# Mutating a minibinder against a CYTH domain protein

The target is a CYTH domain-containing protein from the Parcubacteria group: MFEVEFRSRFSKEKYDALKAYLEQHAENLGEDNKDCYYYIFPDKLLKAVNNLSQKTAKLSLKFNRIGDGAVFPETEFYFPAEQFDNARRLLDGLNLPVKVMHGPQQRINYRYKDCELALKYSDAWGYHLEIEQMINSKDGQPMAEAHIHQVAMELGVQLMSEEELKEFTRQAESKA

The starting binder has 63 residues: MSEVVSFRSKKTGRTYYAFPLDSPDDPEYDPDDPKIVIVDMHTRNPSVMTPEEARETAARLRD

Predicted structure:
Amino acid sequence: MFEVEFRSRFSKEKYDALKAYLEQHAENLGEDNKDCYYYIFPDKLLKAVNNLSQKTAKLSLKFNRIGDGAVFPETEFYFPAEQFDNARRLLDGLNLPVKVMHGPQQRINYRYKDCELALKYSDAWGYHLEIEQMINSKDGQPMAEAHIHQVAMELGVQLMSEEELKEFTRQAESKA
Amino acid sequence: MSEVVSFRSKKTGRTYYAFPLDSPDDPEYDPDDPKIVIVDMHTRNPSVMTPEEARETAARLRD
């Protein structure tokens, strides 16, 4: 399985309009509000996530930073939410020589036109939308990418280019 | 989604996707005047045009 994903950023006004539209025209998959700690390495991203909506906690490791090319499969391990503070303190105690970004993330998940959408806000990332579709093989990539662009046009959002996504990521990381 | 044609510009090396604008929920949708979308995958900018314009544009970009 491969994930095809694009992102769009916009104003609060557009965020509010999109939320209203998706509540009426999409399947609401639930809120997914998180308290996130991002340990940012040159070649990978470690996340410690307390999911406040689902009352779960996890550690997640992806080998590409947010905004770099294709997404590799990530390794996740879930644990009791009451252990989140202990897990975070364990990681902080390693004194890793990396930037740590912290902040709550508001997230609402939708299913719309065979895509999964994540409507998001956080101080570091601002108001933004992820549109993704899973594919069984790389051969499906052009169709999935075109479909996501069609959905973006329907929603009136502009998808970020690779260069824009890298700059967006750099700006968010500098706020840490 | 219908058919997607992928092509590359010889001059710039950029990849483009062309596909029909066939979603009734798109504000540009008109079943009596079908349109084609061409997306520049470098900028992610879509352009909506007639099938004739799309054919001409794709030919120019391939050259």

The site centers on a target helix that carries P142, M143, E145, A146, H149, Q150, M153 and E154. Nearby are the target's F6, K113 and a loop running from Q158 to S161. All structures and outcomes here are computed predictions, not measurements.

Each step mutates the reference, meaning the best design so far, and is compared with it. Mutations are always in the binder.

## Step 1: V37P

V37, in the binder's third strand, rests against target M153. With proline there, predicted binding is far weaker, and no reliable pose emerges. Proline lacks a backbone NH and probably disrupts the strand.

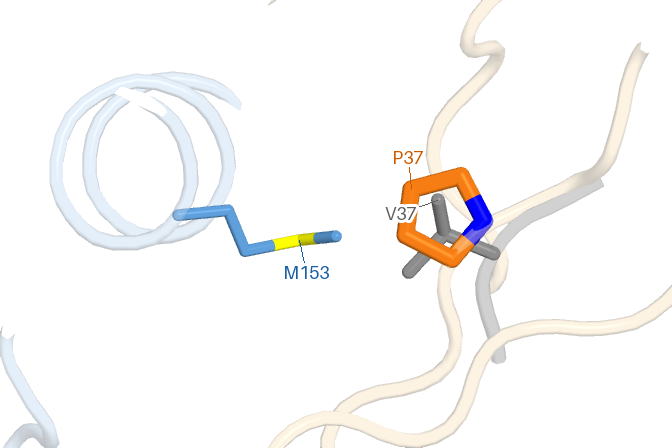
V37P laid onto the earlier pose near target M153, with the old side chain gray, the new one orange and target residues blue. These views use one predicted model apiece and draw its polar contacts as dashes; the text goes by what most predictions agree on, which may be fewer bonds.

## Step 2: D26V

The binder's loop residue D26 only grazes target Q150, M153 and E154. The valine variant is a better predicted binder and becomes the reference.

V26 packs against M153 and E154, while binder F19 and the backbone of D22 gain contacts with Q150. A small hydrophobic group likely suits the methionine better, and it removes a negative charge near the glutamate.

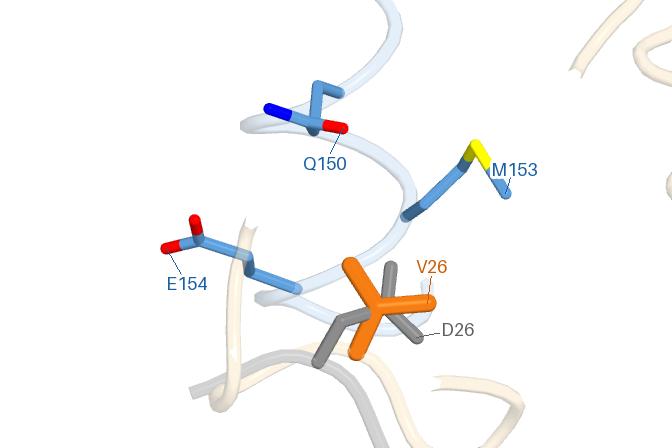
D26V with target Q150, M153 and E154.

## Step 3: L21F

L21, in a binder loop, makes only glancing contact with target Q150 and M153. With phenylalanine, the design is predicted to bind far worse. Its placement becomes uncertain, which leucine's sparse contacts do not explain. The ring may not fit the loop's shape.

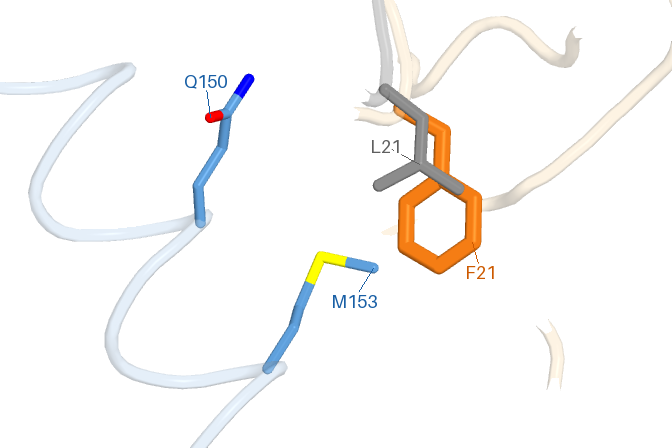
L21F with target Q150 and M153.

## Step 4: D25L

Binder D25 forms a salt bridge with target K113 and lies against the like-charged E154. Leucine brings a large predicted loss, leaving no dependable pose. The salt bridge seems to be worth more than any relief from repulsion.

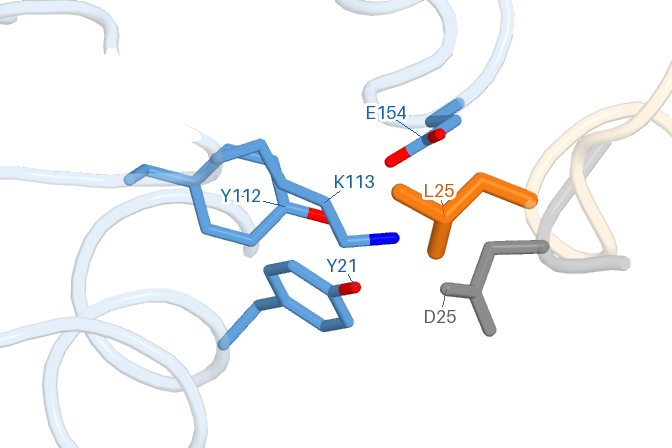
D25L laid onto the earlier pose, with target Y21, Y112, K113 and E154.

## Step 5: E3Q

E3, near the binder's N-terminus, brushes target M143. Predicted binding is essentially unchanged with glutamine, so the reference keeps E3. Q3 makes no consistent target contact, which suggests that this charge matters little.

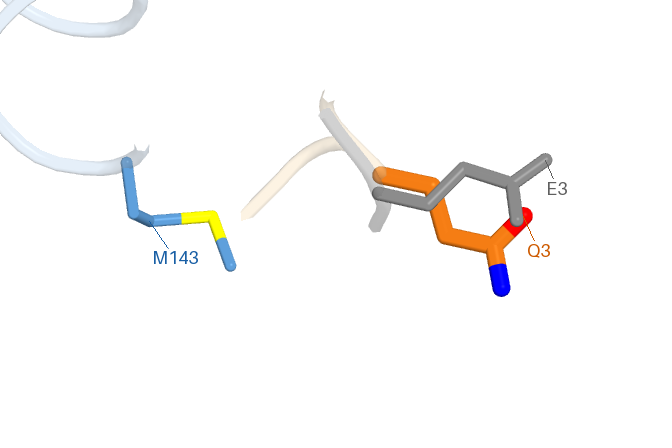
E3Q with target M143.

## Step 6: D22G

The binder's loop residue D22 makes both side-chain and backbone hydrogen bonds with target Q150. The glycine variant is a far poorer predicted binder and cannot be placed with confidence. Glycine removes the bonding side chain and may also loosen the loop.

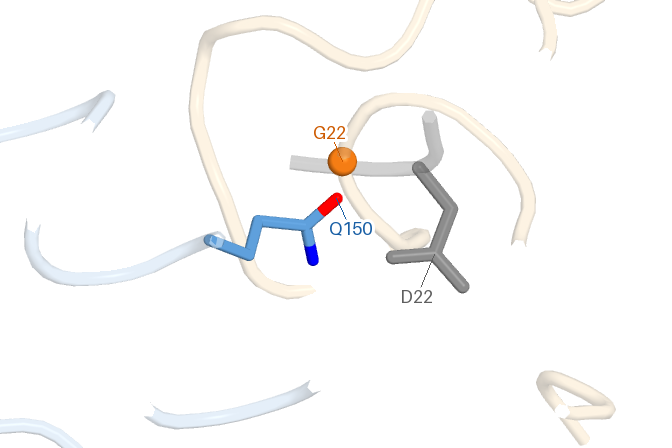
D22G laid onto the earlier pose, with target Q150.

## Step 7: V4S and Y17M

Binder V4 sits against target M143 and A146. Y17, in the binder's second strand, touches target P142 and hydrogen-bonds to E145. Together, the mutations make predicted binding much weaker.

No convincing complex is found. Serine gives up hydrophobic surface and methionine lacks tyrosine's hydroxyl, so either or both could be responsible.

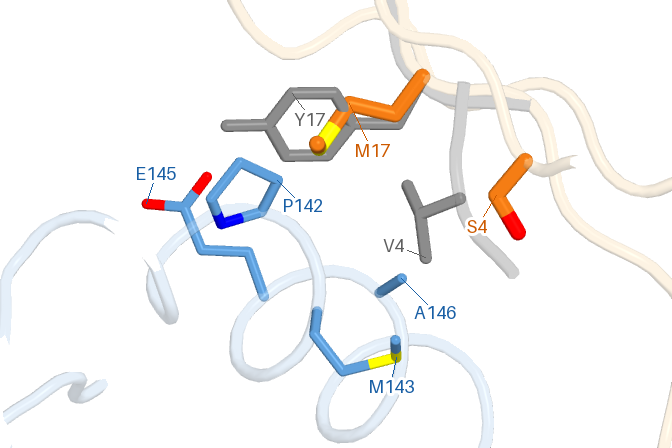
V4S and Y17M laid onto the earlier pose, with target P142, M143, E145 and A146.

## Step 8: D22N and D25E

Binder D22 hydrogen-bonds to target Q150, and binder D25 pairs with target K113. Making the first an amide and lengthening the second gives a large predicted loss.

N22 keeps only the backbone hydrogen bond. E25 still touches target E154 but loses the salt bridge, and binder M1 comes off Q150. The loop appears to need precise polar geometry, though the two effects cannot be separated.

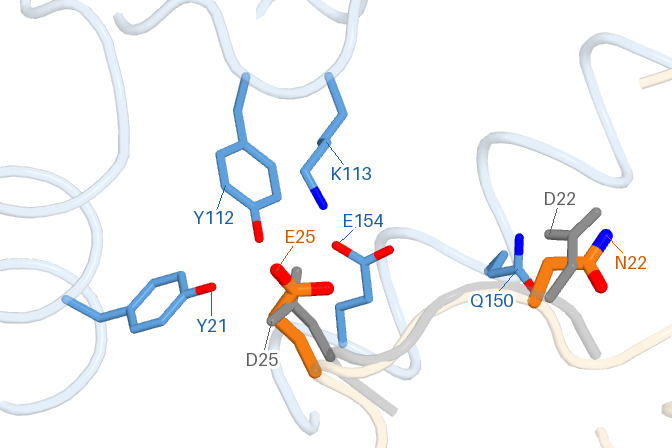
D22N and D25E with target Y21, Y112, K113, Q150 and E154.

## Step 9: R44P

R44, in the binder's fourth strand, lies across target F6, L159, M160 and S161 and has a backbone hydrogen bond with Q158. The proline variant is predicted to bind worse.

P44 only skims target Q158, L159 and E164, and binder M41 loses contact with target E145 and H149. Proline is probably too short and constrained to keep the packing and the hydrogen bond.

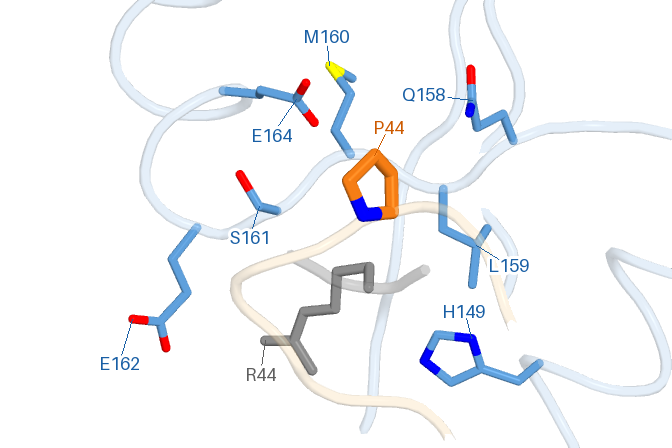
R44P with target H149, Q158 to E162, and E164.

## Step 10: V26W

Binder V26 nestles against target M153 and E154. Predicted binding is far weaker with tryptophan, and no trustworthy pose remains. Since valine improves on aspartate here, the position seems to favor a hydrophobic group only if it is compact.

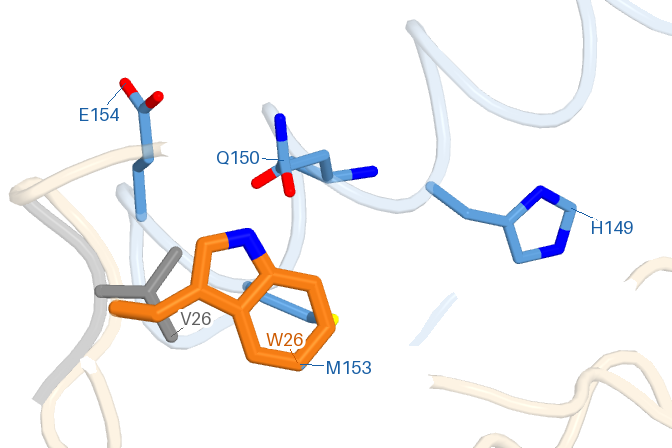
V26W laid onto the earlier pose, with target H149, Q150, M153 and E154.

## Step 11: M41Y

From a binder loop, M41 reaches target E145 and H149. Tyrosine makes the design a poorer predicted binder. Y41 keeps E145 but loses H149, and binder M1 no longer touches target Q150. A rigid ring may follow the helix surface less well than flexible methionine.

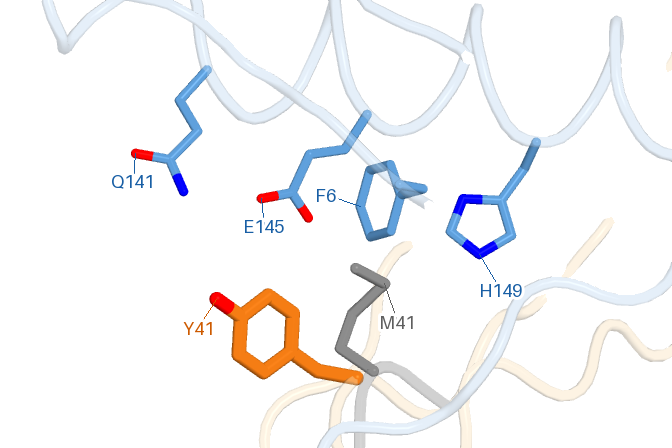
M41Y with target F6, Q141, E145 and H149.

## Step 12: R44E

This mutation reverses the charge of binder R44, which covers target F6 and L159 to S161. The result is a large predicted loss, with no well-defined binding position. Repulsion is a plausible cause, since target E162 is close enough to form a salt bridge with R44 in the starting design.

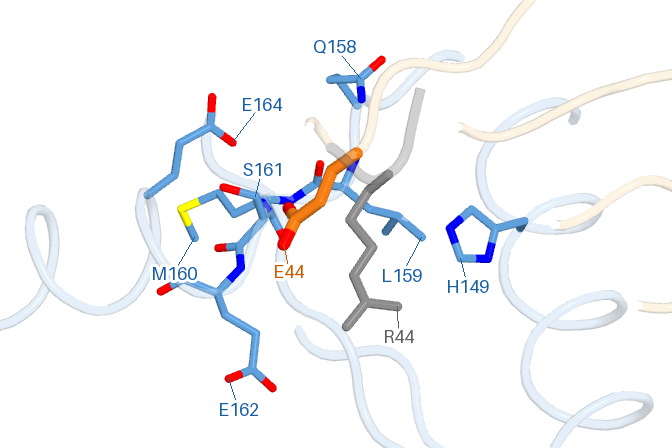
R44E laid onto the earlier pose, with target H149, Q158 to E162, and E164.

## Step 13: R44Q

A neutral amide now replaces binder R44 beside target F6 and the Q158 loop. Predicted binding is stronger, and R44Q joins D26V in the reference.

Q44 keeps the backbone bond to Q158 and the packing with F6, L159 and M160. It also touches target H149 and hydrogen-bonds to it. That addition likely outweighs the lost contact with target S161 and the one between binder F19 and target Q150.

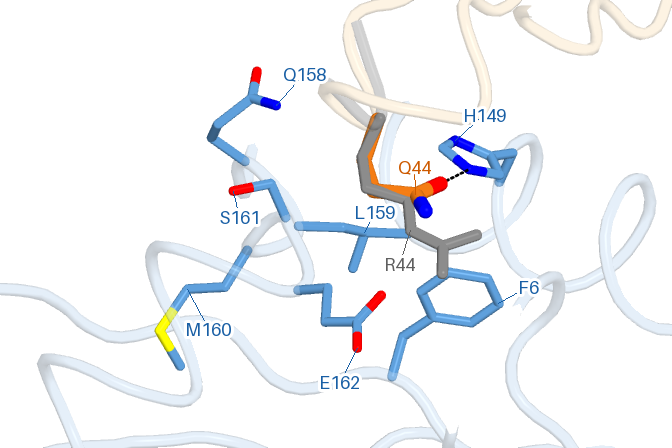
R44Q with target F6, H149 and Q158 to E162.

## Step 14: T15R

T15, in the binder's second strand, has no lasting contact with the target. The arginine variant is predicted to bind worse. R15 does reach target D68 and forms a salt bridge, so the contacts do not explain the loss.

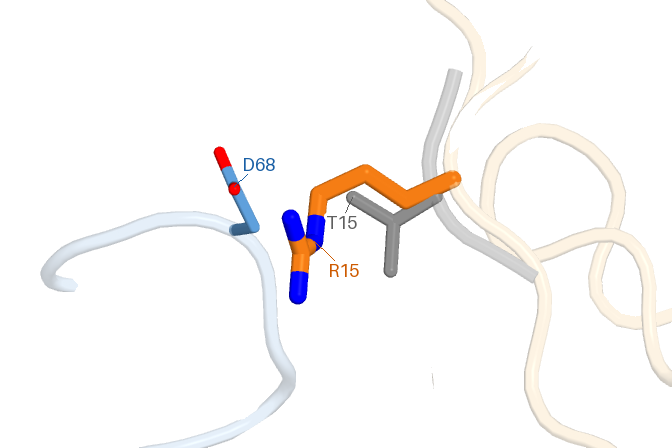
T15R with target D68.

## Step 15: Y17V and Q44Y

Binder Y17 touches target P142 and hydrogen-bonds to E145, while binder Q44 hydrogen-bonds to target H149. This double mutant is a far poorer predicted binder.

V17 hardly reaches the helix. Y44 packs broadly and keeps the backbone bond to target Q158, but loses the hydrogen bond to H149. Either shortfall could matter, and new packing of binder F19 against target H149 and Q150 evidently does not compensate.

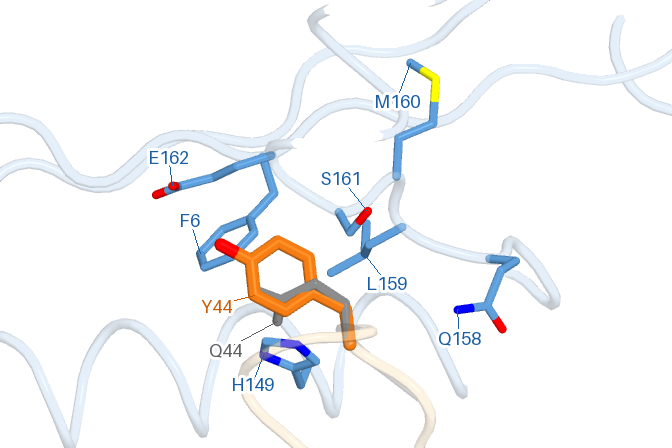
Q44Y with target F6, H149 and Q158 to E162.

## Step 16: Y17L and S23N

Binder Y17 meets target P142 and E145, and the binder's loop residue S23 touches target Q150 and hydrogen-bonds to E154. The pair of mutations brings a predicted gain, and both enter the reference.

L17 gives up the hydrogen bond to E145 but packs against P142, E145 and A146. N23 keeps the bond to E154, adds one to target K113 and makes a backbone bond with Q150. Q150 also gains packing from binder F19 and a backbone bond from P20. The richer polar network may drive the gain, but neither mutation is tested alone.

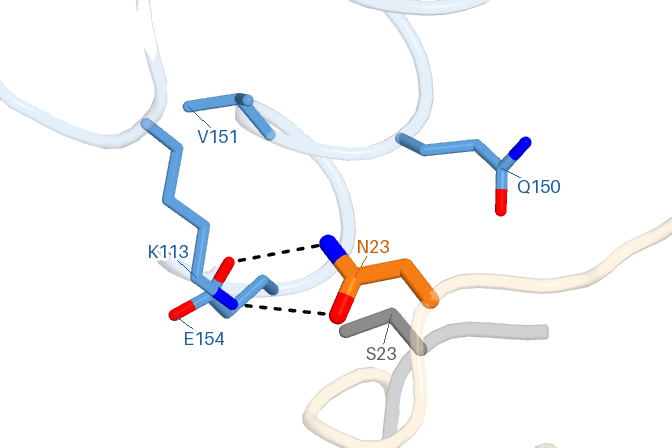
S23N with target K113, Q150, V151 and E154.

## Step 17: L21N

In this reference, binder L21 just brushes target Q150. With asparagine, predicted binding is much weaker.

N21 touches Q150 just as lightly, but binder D22 and N23 lose their backbone bonds with it, and N23 lets go of target K113. Binder M1 and F19 gain contacts with target M143 and H149, respectively. Given the loss with phenylalanine too, leucine probably holds the loop in shape for its neighbors.

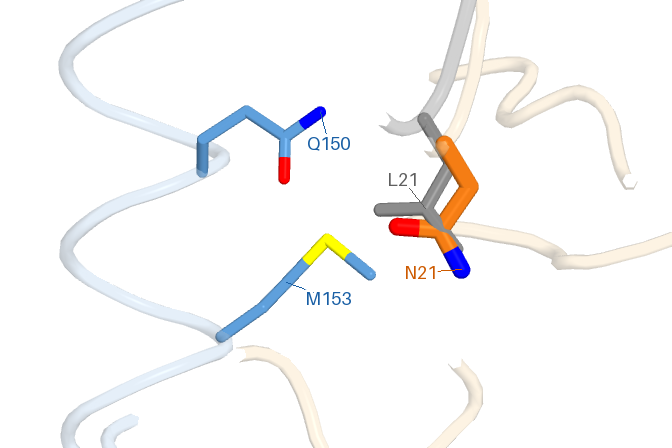
L21N with target Q150 and M153.

## The resulting design

The best design carries Y17L, S23N, D26V and R44Q. It is predicted to bind far better than the start, with a confidently modelled interface.

Its sequence is: MSEVVSFRSKKTGRTYLAFPLDNPDVPEYDPDDPKIVIVDMHTQNPSVMTPEEARETAARLRD

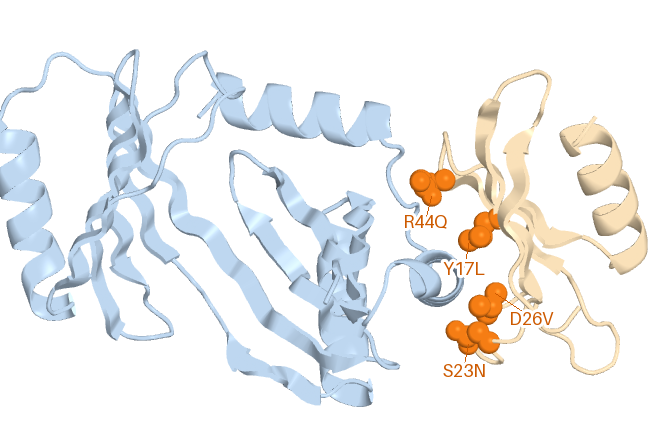
The whole complex, with the target pale blue, the binder pale orange and the side chains that differ from the start as orange spheres.

## What this target wants

The predictions favor a binder that combines compact packing along the target helix with precise polar contacts. Around target Q150, K113 and E154, that means aspartates at binder positions 22 and 25 and a small hydrogen-bonding residue such as asparagine at 23. Leucine is preferred at 21, apparently as support for the loop.

For packing, they favor valines at binder positions 26 and 37 against target M153, and methionine over tyrosine at 41. Binder V4 and L17 cover the patch around target P142 and A146, although these positions are only varied in double mutants. At binder position 44, glutamine does best, reaching target H149 while staying against F6 and the Q158 loop.

The predictions argue against proline in the contacting strands, aromatic bulk at binder positions 21 and 26, asparagine at 21, a negative charge at 44, and replacing D22 or D25.